The target is replication protein RepA from Candidatus Lokiarchaeota archaeon, possibly a single domain of it.

Target sequence: MEENRDNQKISAKRVMIKDLKKMEIGSQVQITGFVKGNIEEEKILLDDRTGEITIDIKKLKFPFKTDDLINVFAKVKPTMEGEKKLEAIFFQDMSNLNFDHFQKLYDVKKELTK

Starting nanobody, numbered sequentially along the chain: QVQLVETGGGLVQAGGSLRLSCAASGRTFSIVTMAWFRQAPGTEREFVALISRGGNTYYADSVKGRFVISRDNDKNMAYLQMNSLKSEDTAIYYCGADPFSIFPSDVRPEDYAYWGQGTQVTVSS

A model of the two together, with the target as the first chain:
Amino acid sequence: MEENRDNQKISAKRVMIKDLKKMEIGSQVQITGFVKGNIEEEKILLDDRTGEITIDIKKLKFPFKTDDLINVFAKVKPTMEGEKKLEAIFFQDMSNLNFDHFQKLYDVKKELTK
Amino acid sequence: QVQLVETGGGLVQAGGSLRLSCAASGRTFSIVTMAWFRQAPGTEREFVALISRGGNTYYADSVKGRFVISRDNDKNMAYLQMNSLKSEDTAIYYCGADPFSIFPSDVRPEDYAYWGQGTQVTVSS
Repeated sequence: MEENRDNQKISAKRVMIKDLKKMEIGSQVQITGFVKGNIEEEKILLDDRTGEITIDIKKLKFPFKTDDLINVFAKVKPTMEGEKKLEAIFFQDMSNLNFDHFQKLYDVKKELTK
Repeated sequence: QVQLVETGGGLVQAGGSLRLSCAASGRTFSIVTMAWFRQAPGTEREFVALISRGGNTYYADSVKGRFVISRDNDKNMAYLQMNSLKSEDTAIYYCGADPFSIFPSDVRPEDYAYWGQGTQVTVSS
């Protein structure tokens, strides 16, 4: 197994949208939320019950529909206005996840690991 | 890279109605929250209403039940229908926009990345 600096950046921190503004440019994140529609072929709107964010999906195939529960792996990139944007890397179907339990566990873990 | 232009302001009698529009242009597809704020002379900019791209709305208590915010995502427009207007509604109304929507709500002016120039609403008795 070859390990280097780039391999250490493959993992993605699990965050909810309410906590995204704290993430640094260049970070990789994973966000679990509900699809609220495609804005255009290149972007989706995700709602994780703590907020909403658009995610740039570029040329990735997106086989999900509105109200599907998914996990999105994304890179945090800058905009010209100095704000942060998300570019998707890939998606996971989370239709079997109990989202209410997931959200409660996230909040508990966040309080314990601050 | 995002420009916001408010229209629809003017003079109206108390009890009357007005509809404000906010048109966004530029790189608008990243905008998630659109909101209305207002400022009367000698006061700070006050939150009025917001709407997320997903359709979630939130209103200041002072306008709840009288004002209705809506948006057209395809046209990048937000609207504020103001009914049962009172003299205390007199202010410059500003449209704000942001690439995030954080729940429960973004009611502070500093949470918005883009602003319009404002449109005057004057309510006479």

None of these binders was made or tested, so the structures and the effects on binding are all predictions.

The first step made two changes in the binder's CDR2, R53->E/N56->W. The starting design had no reliable placement on the target, so neither old residue had contacts to assign. The pair was disfavored by the calculation. The variant was just as hard to place, which left no structural explanation, and the starting design remained the parent sequence.

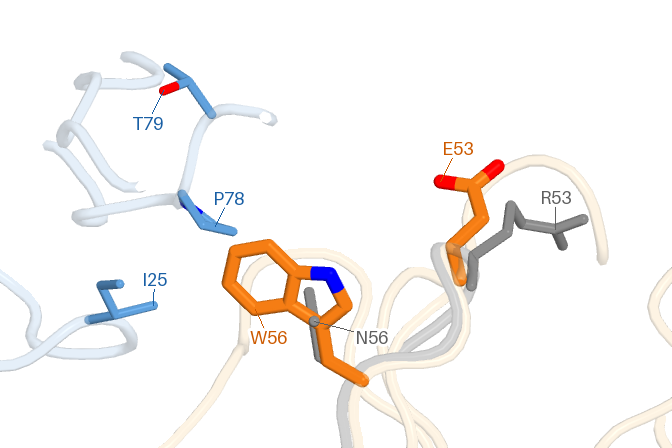
R53->E/N56->W near target I25, P78 and T79, with the old binder laid onto the new pose; in close-ups, old side chains are gray, new ones orange and target residues blue. Only one of the repeated predictions is pictured each time, with dashes for its possible hydrogen bonds; the description keeps to bonds found in a majority of the models.

Y114->W changed a CDR3 residue that likewise had no assignable contacts. This variant was predicted to bind more tightly and became the parent sequence. The nanobody now took a defined position, with W114 grazing target E83. So light a contact hardly explains the gain, though the larger ring may have helped settle the end of the loop.

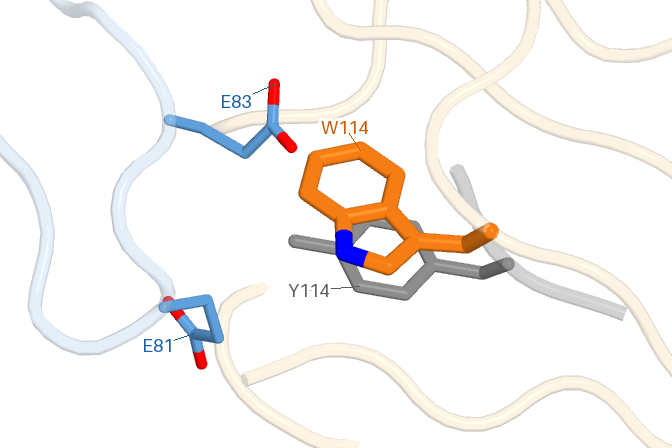
Y114->W with target E81 and E83.

Next door, A113->Y replaced an alanine that rested against target E83. The calculation disfavored it. The complex lost its clear arrangement, perhaps because this parent sequence could not readily accommodate a large ring there, and the alanine stayed.

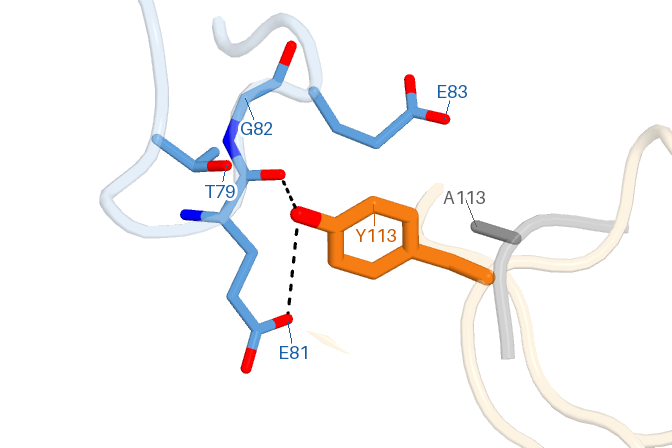
A113->Y with target T79, E81, G82 and E83.

I102->Y altered a CDR3 side chain that lay on I17 and K18 in a target helix. The result was predicted to bind more weakly and was set aside. No dependable contacts emerged for the tyrosine. A branched aliphatic group plausibly fitted against the isoleucine and the lysine's hydrocarbon stem better than a long ring with a polar tip.

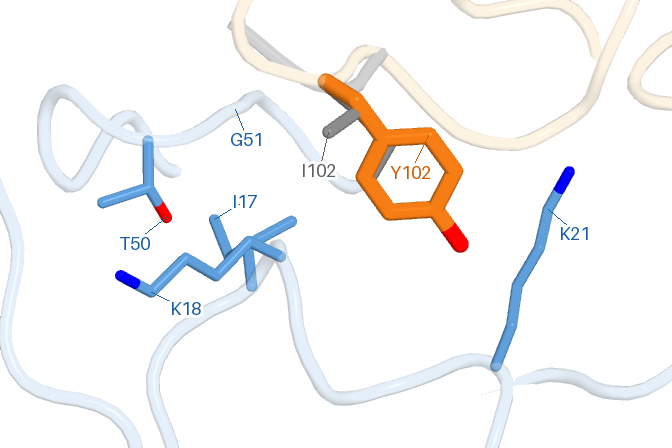
I102->Y with target I17, K18, K21, T50 and G51.

W114->R exchanged the tryptophan at the edge of target E83 for a positive charge. Predicted binding became much weaker, so W114 was kept. Although arginine beside glutamate suggests a salt bridge, the binder could no longer be positioned with confidence. The broad indole ring apparently mattered more here than charge complementarity.

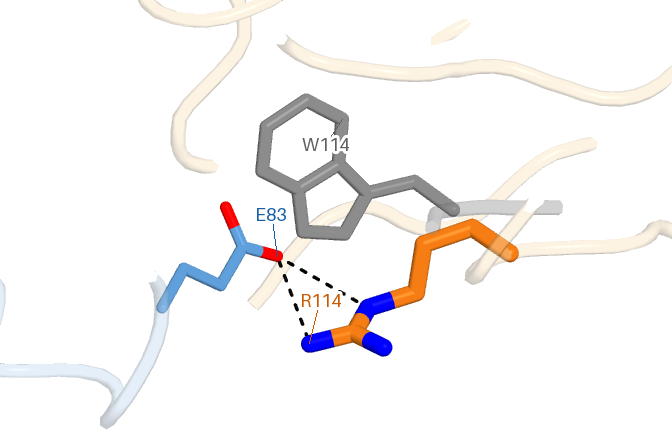
W114->R with target E83.

The next step, S52->G/F100->Y, involved two loops. The binder's S52 in CDR2 had hydrogen bonded to target E52, while F100 in CDR3 had packed against target L20, K21 and I53. The calculation strongly disfavored the pair, and no credible complex remained. Glycine removed the bonding hydroxyl and tyrosine brought a hydroxyl to a largely nonpolar patch; either could have been responsible.

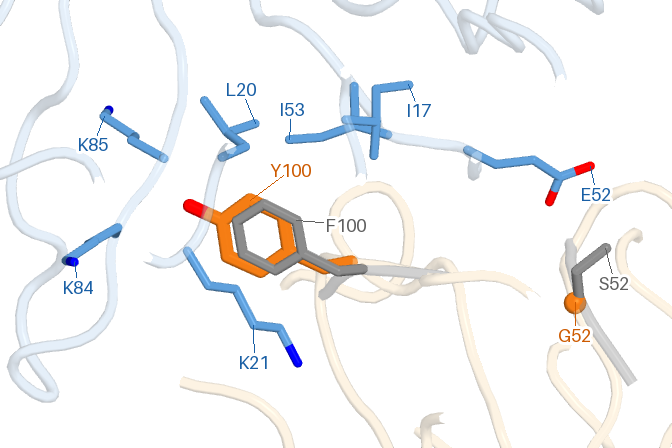
S52->G/F100->Y with target I17, L20, K21, E52, I53, K84 and K85.

S52->V/F100->H revisited the same hydrogen bond and the same packing site. This combination was predicted to bind much more weakly and was also dropped, its placement uncertain. Valine cannot donate a side-chain hydrogen bond, and histidine is more polar than phenylalanine, but their effects could not be separated.

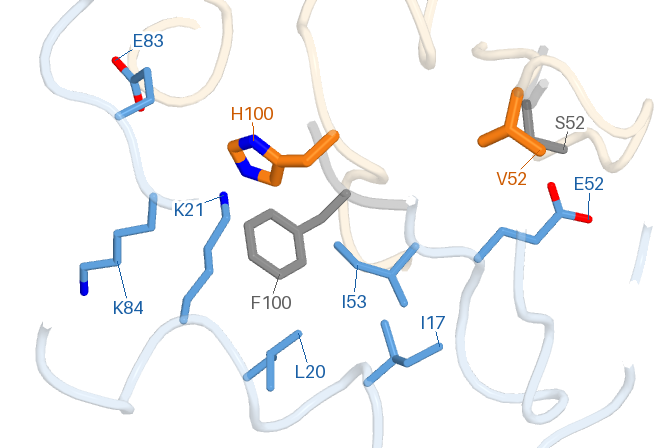
S52->V/F100->H with target I17, L20, K21, E52, I53, E83 and K84.

In G54->D/P99->G, the CDR2 glycine had bonded to target E52 through its backbone, and the CDR3 proline had brushed target E52 and I53. The changes were strongly disfavored and the parent sequence stood. With no trustworthy model of the variant, two causes seemed possible: a new negative charge beside E52, or a looser CDR3 without its proline.

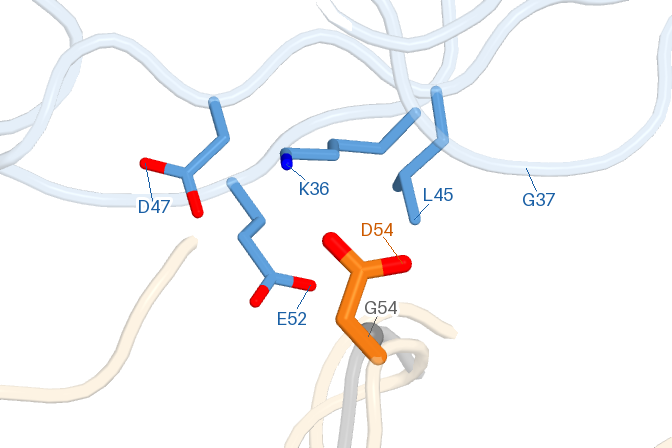
G54->D with target K36, G37, L45, D47 and E52, the variant laid onto the earlier design's pose.

S101->G removed the side chain of a CDR3 residue that packed on target E52 and shared a backbone-to-backbone hydrogen bond with it. A large loss in predicted binding followed, and the binding mode became undefined. Glycine can make the same backbone bond, so the cost probably lay in lost packing or added flexibility. The serine was retained.

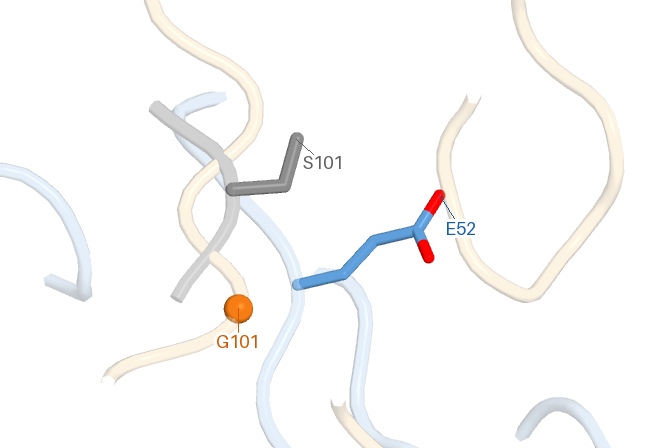
S101->G with target E52, the variant laid onto the earlier design's pose.

Later in CDR3, D111->S changed a residue whose backbone hydrogen bonded to target K21. The variant was predicted to bind more weakly and was not carried forward, nor could it be placed reliably. A backbone contact does not directly explain this, but the aspartate may have shaped the loop or offered general attraction to the lysine.

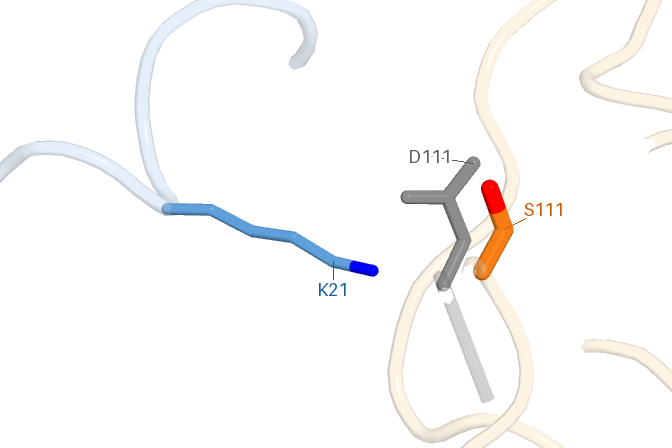
D111->S with target K21.

F100->I replaced the binder's ring on target L20, K21 and I53 with a smaller, branched side chain. The calculation favored it, and it joined W114 in the parent sequence. I100 kept all three partners and also reached target I17. A compact aliphatic group seemed to nest among these side chains better than a flat ring did.

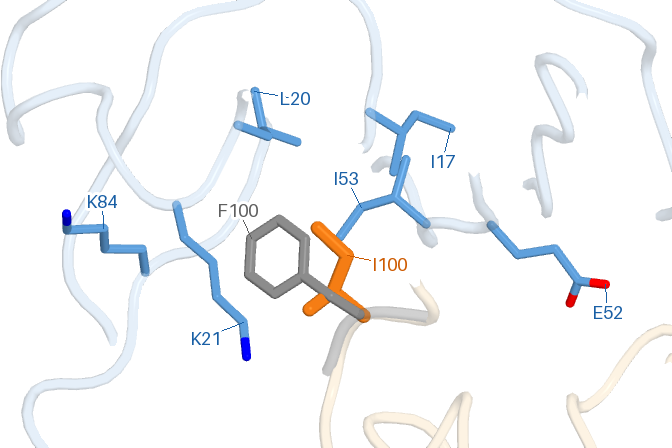
F100->I with target I17, L20, K21, E52, I53 and K84.

G54->D was then tried alone, at the glycine whose backbone bonded to target E52. It was predicted to bind much more weakly, with no settled orientation, and was discarded. The aspartate was therefore damaging even with P99 intact. Repulsion from target E52 and nearby D47 was a likely cause, although the turn may also have needed glycine's backbone freedom.

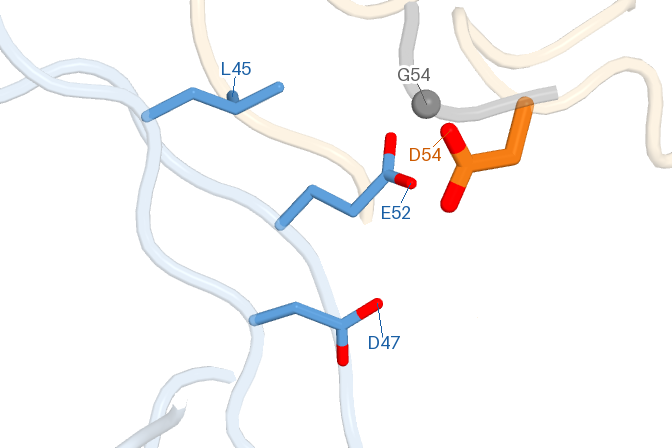
G54->D with target L45, D47 and E52.

S101->V/F103->R changed two CDR3 residues that paired with the target's backbone. S101 had bonded to target E52, while F103 had bonded to T50 and lain across R49, T50, G51 and E52. The calculation came out strongly against this step, leaving the parent sequence unchanged. The contacts could not be resolved. Valine may have crowded the backbone pairing, or arginine may have been a poor substitute for a flat ring next to target R49.

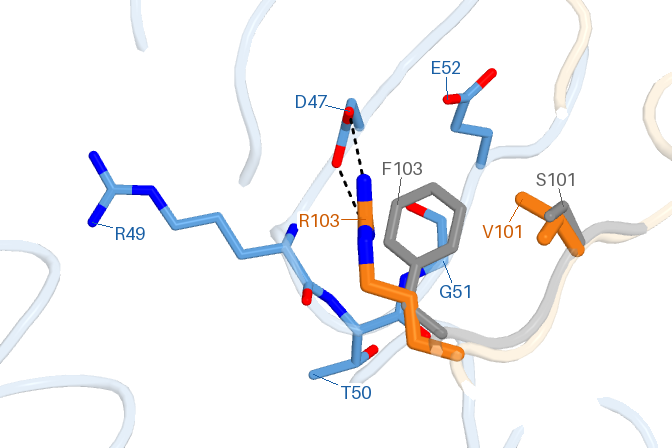
S101->V/F103->R with target D47, R49, T50, G51 and E52.

F29->L/S101->K combined a change in CDR1, where F29 had leaned on target E40 and K43, with another at the serine bonded to target E52. Much weaker binding was predicted, and neither change was kept. No convincing complex formed, despite the lysine's opposite charge to E52. Every variant lacking S101 had fared badly, although here the leucine could have shared the blame.

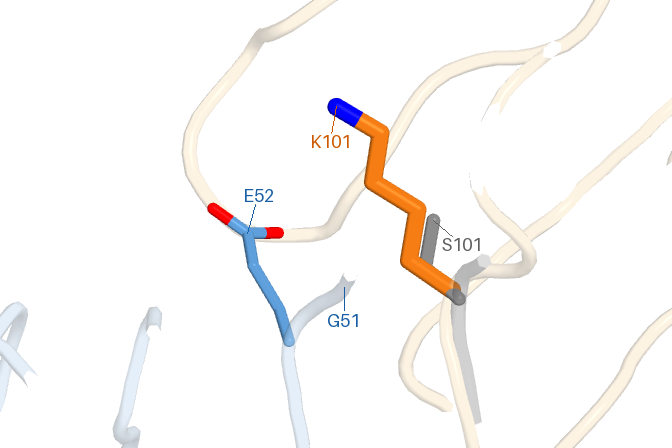
S101->K with target G51 and E52.

I100->P put proline at the binder position that contacted target I17, L20, K21 and I53. This was heavily disfavored, and the model no longer supported a definite interface. Proline has a shorter reach, lacks a backbone NH and restricts the chain. Directly after P99, it may have distorted the stretch that carried S101 to target E52.

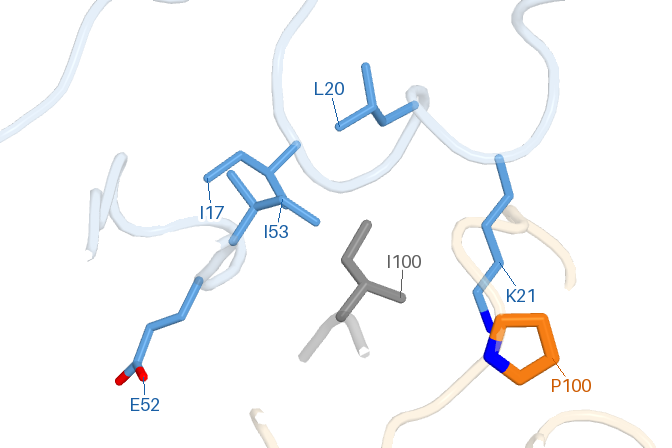
I100->P with target I17, L20, K21, E52 and I53, the variant laid onto the earlier design's pose.

I100->W offered the same four target residues a much larger side chain. The variant was predicted to bind more weakly, so isoleucine stayed. This complex remained well defined: W100 kept target L20, K21 and I53 and gained K84, but lost I17, while the binder's F103 lost contact with target R49. The extra bulk appeared to shift the loop, suggesting that shape counted for more than hydrophobic area.

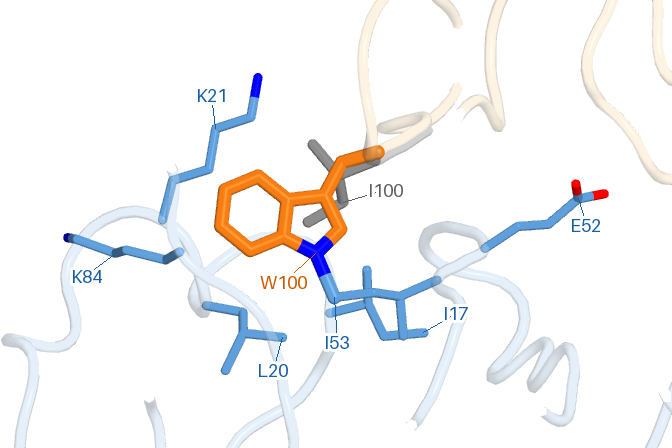
I100->W with target I17, L20, K21, E52, I53 and K84.

Back in CDR2, R53->Y/N56->I replaced an arginine that packed on target I39 and L45 and an asparagine that hydrogen bonded to target E52. The calculation strongly disfavored the pair, which was dropped. The nanobody's position became ambiguous. Isoleucine could not supply the hydrogen bond, and tyrosine gave up a flexible, positive side chain near an acidic surface, but neither was tested alone.

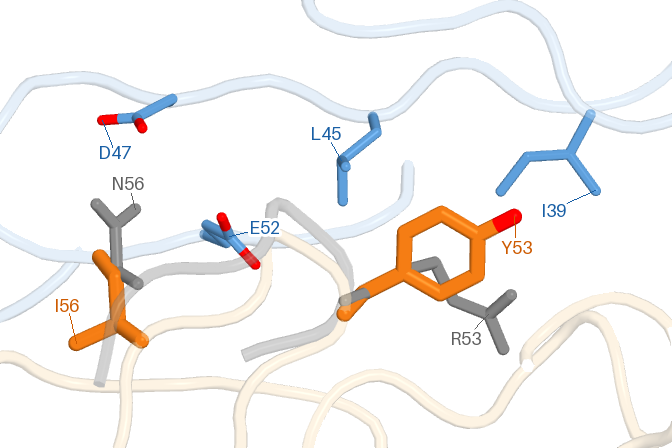
R53->Y/N56->I with target I39, L45, D47 and E52.

F29->T/A113->Y changed the CDR1 ring on target E40 and K43 together with the CDR3 alanine on target E83. The variant was predicted to bind much more tightly and became the parent sequence. T29 kept both partners and added target I39. Y113 still packed on E83 and now hydrogen bonded to the backbone of target E81 and E83. Elsewhere, the binder's R27 gained packing on target T79 and a salt bridge with E83.

The smaller residue at 29 may have let CDR1 settle closer, allowing R27 and Y113 to engage the same edge of the target. However, A113->Y had been disfavored alone, before I100 was present, and F29->T was never tried alone. The gain could thus be credited only to the pair in this background.

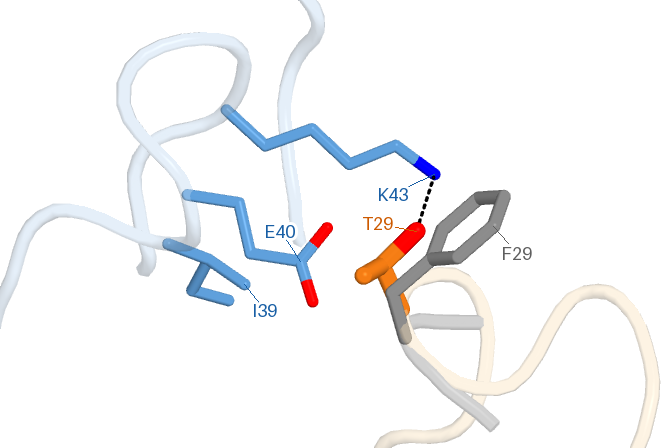
F29->T with target I39, E40 and K43.

That design was the best overall. It carried F29->T/F100->I/A113->Y/Y114->W, had a confidently modelled interface, and was predicted to bind much more tightly than the start.

Final sequence: QVQLVETGGGLVQAGGSLRLSCAASGRTTSIVTMAWFRQAPGTEREFVALISRGGNTYYADSVKGRFVISRDNDKNMAYLQMNSLKSEDTAIYYCGADPISIFPSDVRPEDYYWWGQGTQVTVSS

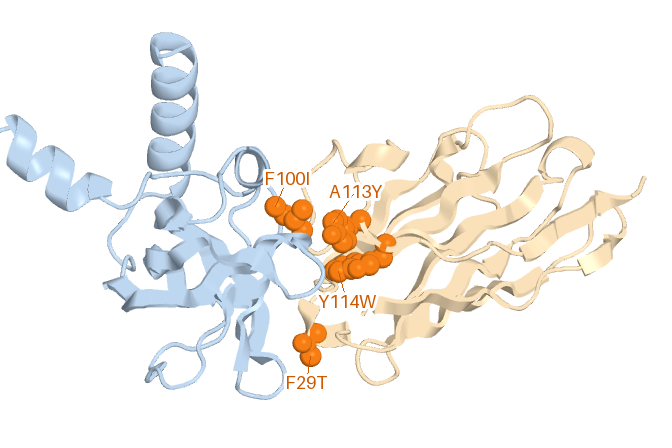
The whole final complex, with the target pale blue, the binder pale orange and the side chains that differ from the start as orange spheres.

Taken together, the predictions favored a binder that surrounded target E52 with hydrogen bonds, from the side chains of S52 and N56 and the backbones of G54 and S101. They favored keeping glycine at binder position 54 and serine at 101. Beside these, the binder's F103 covered target residues 49 to 52 and R53 lay on target I39 and L45, though both were varied only in pairs.

The patch formed by target I17, L20, K21 and I53 preferred a compact, branched hydrophobic residue at binder position 100. It was flanked by the binder's I102 on target K18 and K21 and by a salt bridge from D98 to K21. The acidic edge at target E81 and E83 was best served by the binder's R27, Y113 and W114, with the tyrosine favored only in a design that also had I100 and the small T29 against target I39, E40 and K43.

The calculation argued against aspartate at binder position 54, proline or large rings at 100, glycine at 101, tyrosine at 102 and serine at 111. It also disfavored trading W114 for arginine, even with a target glutamate close by.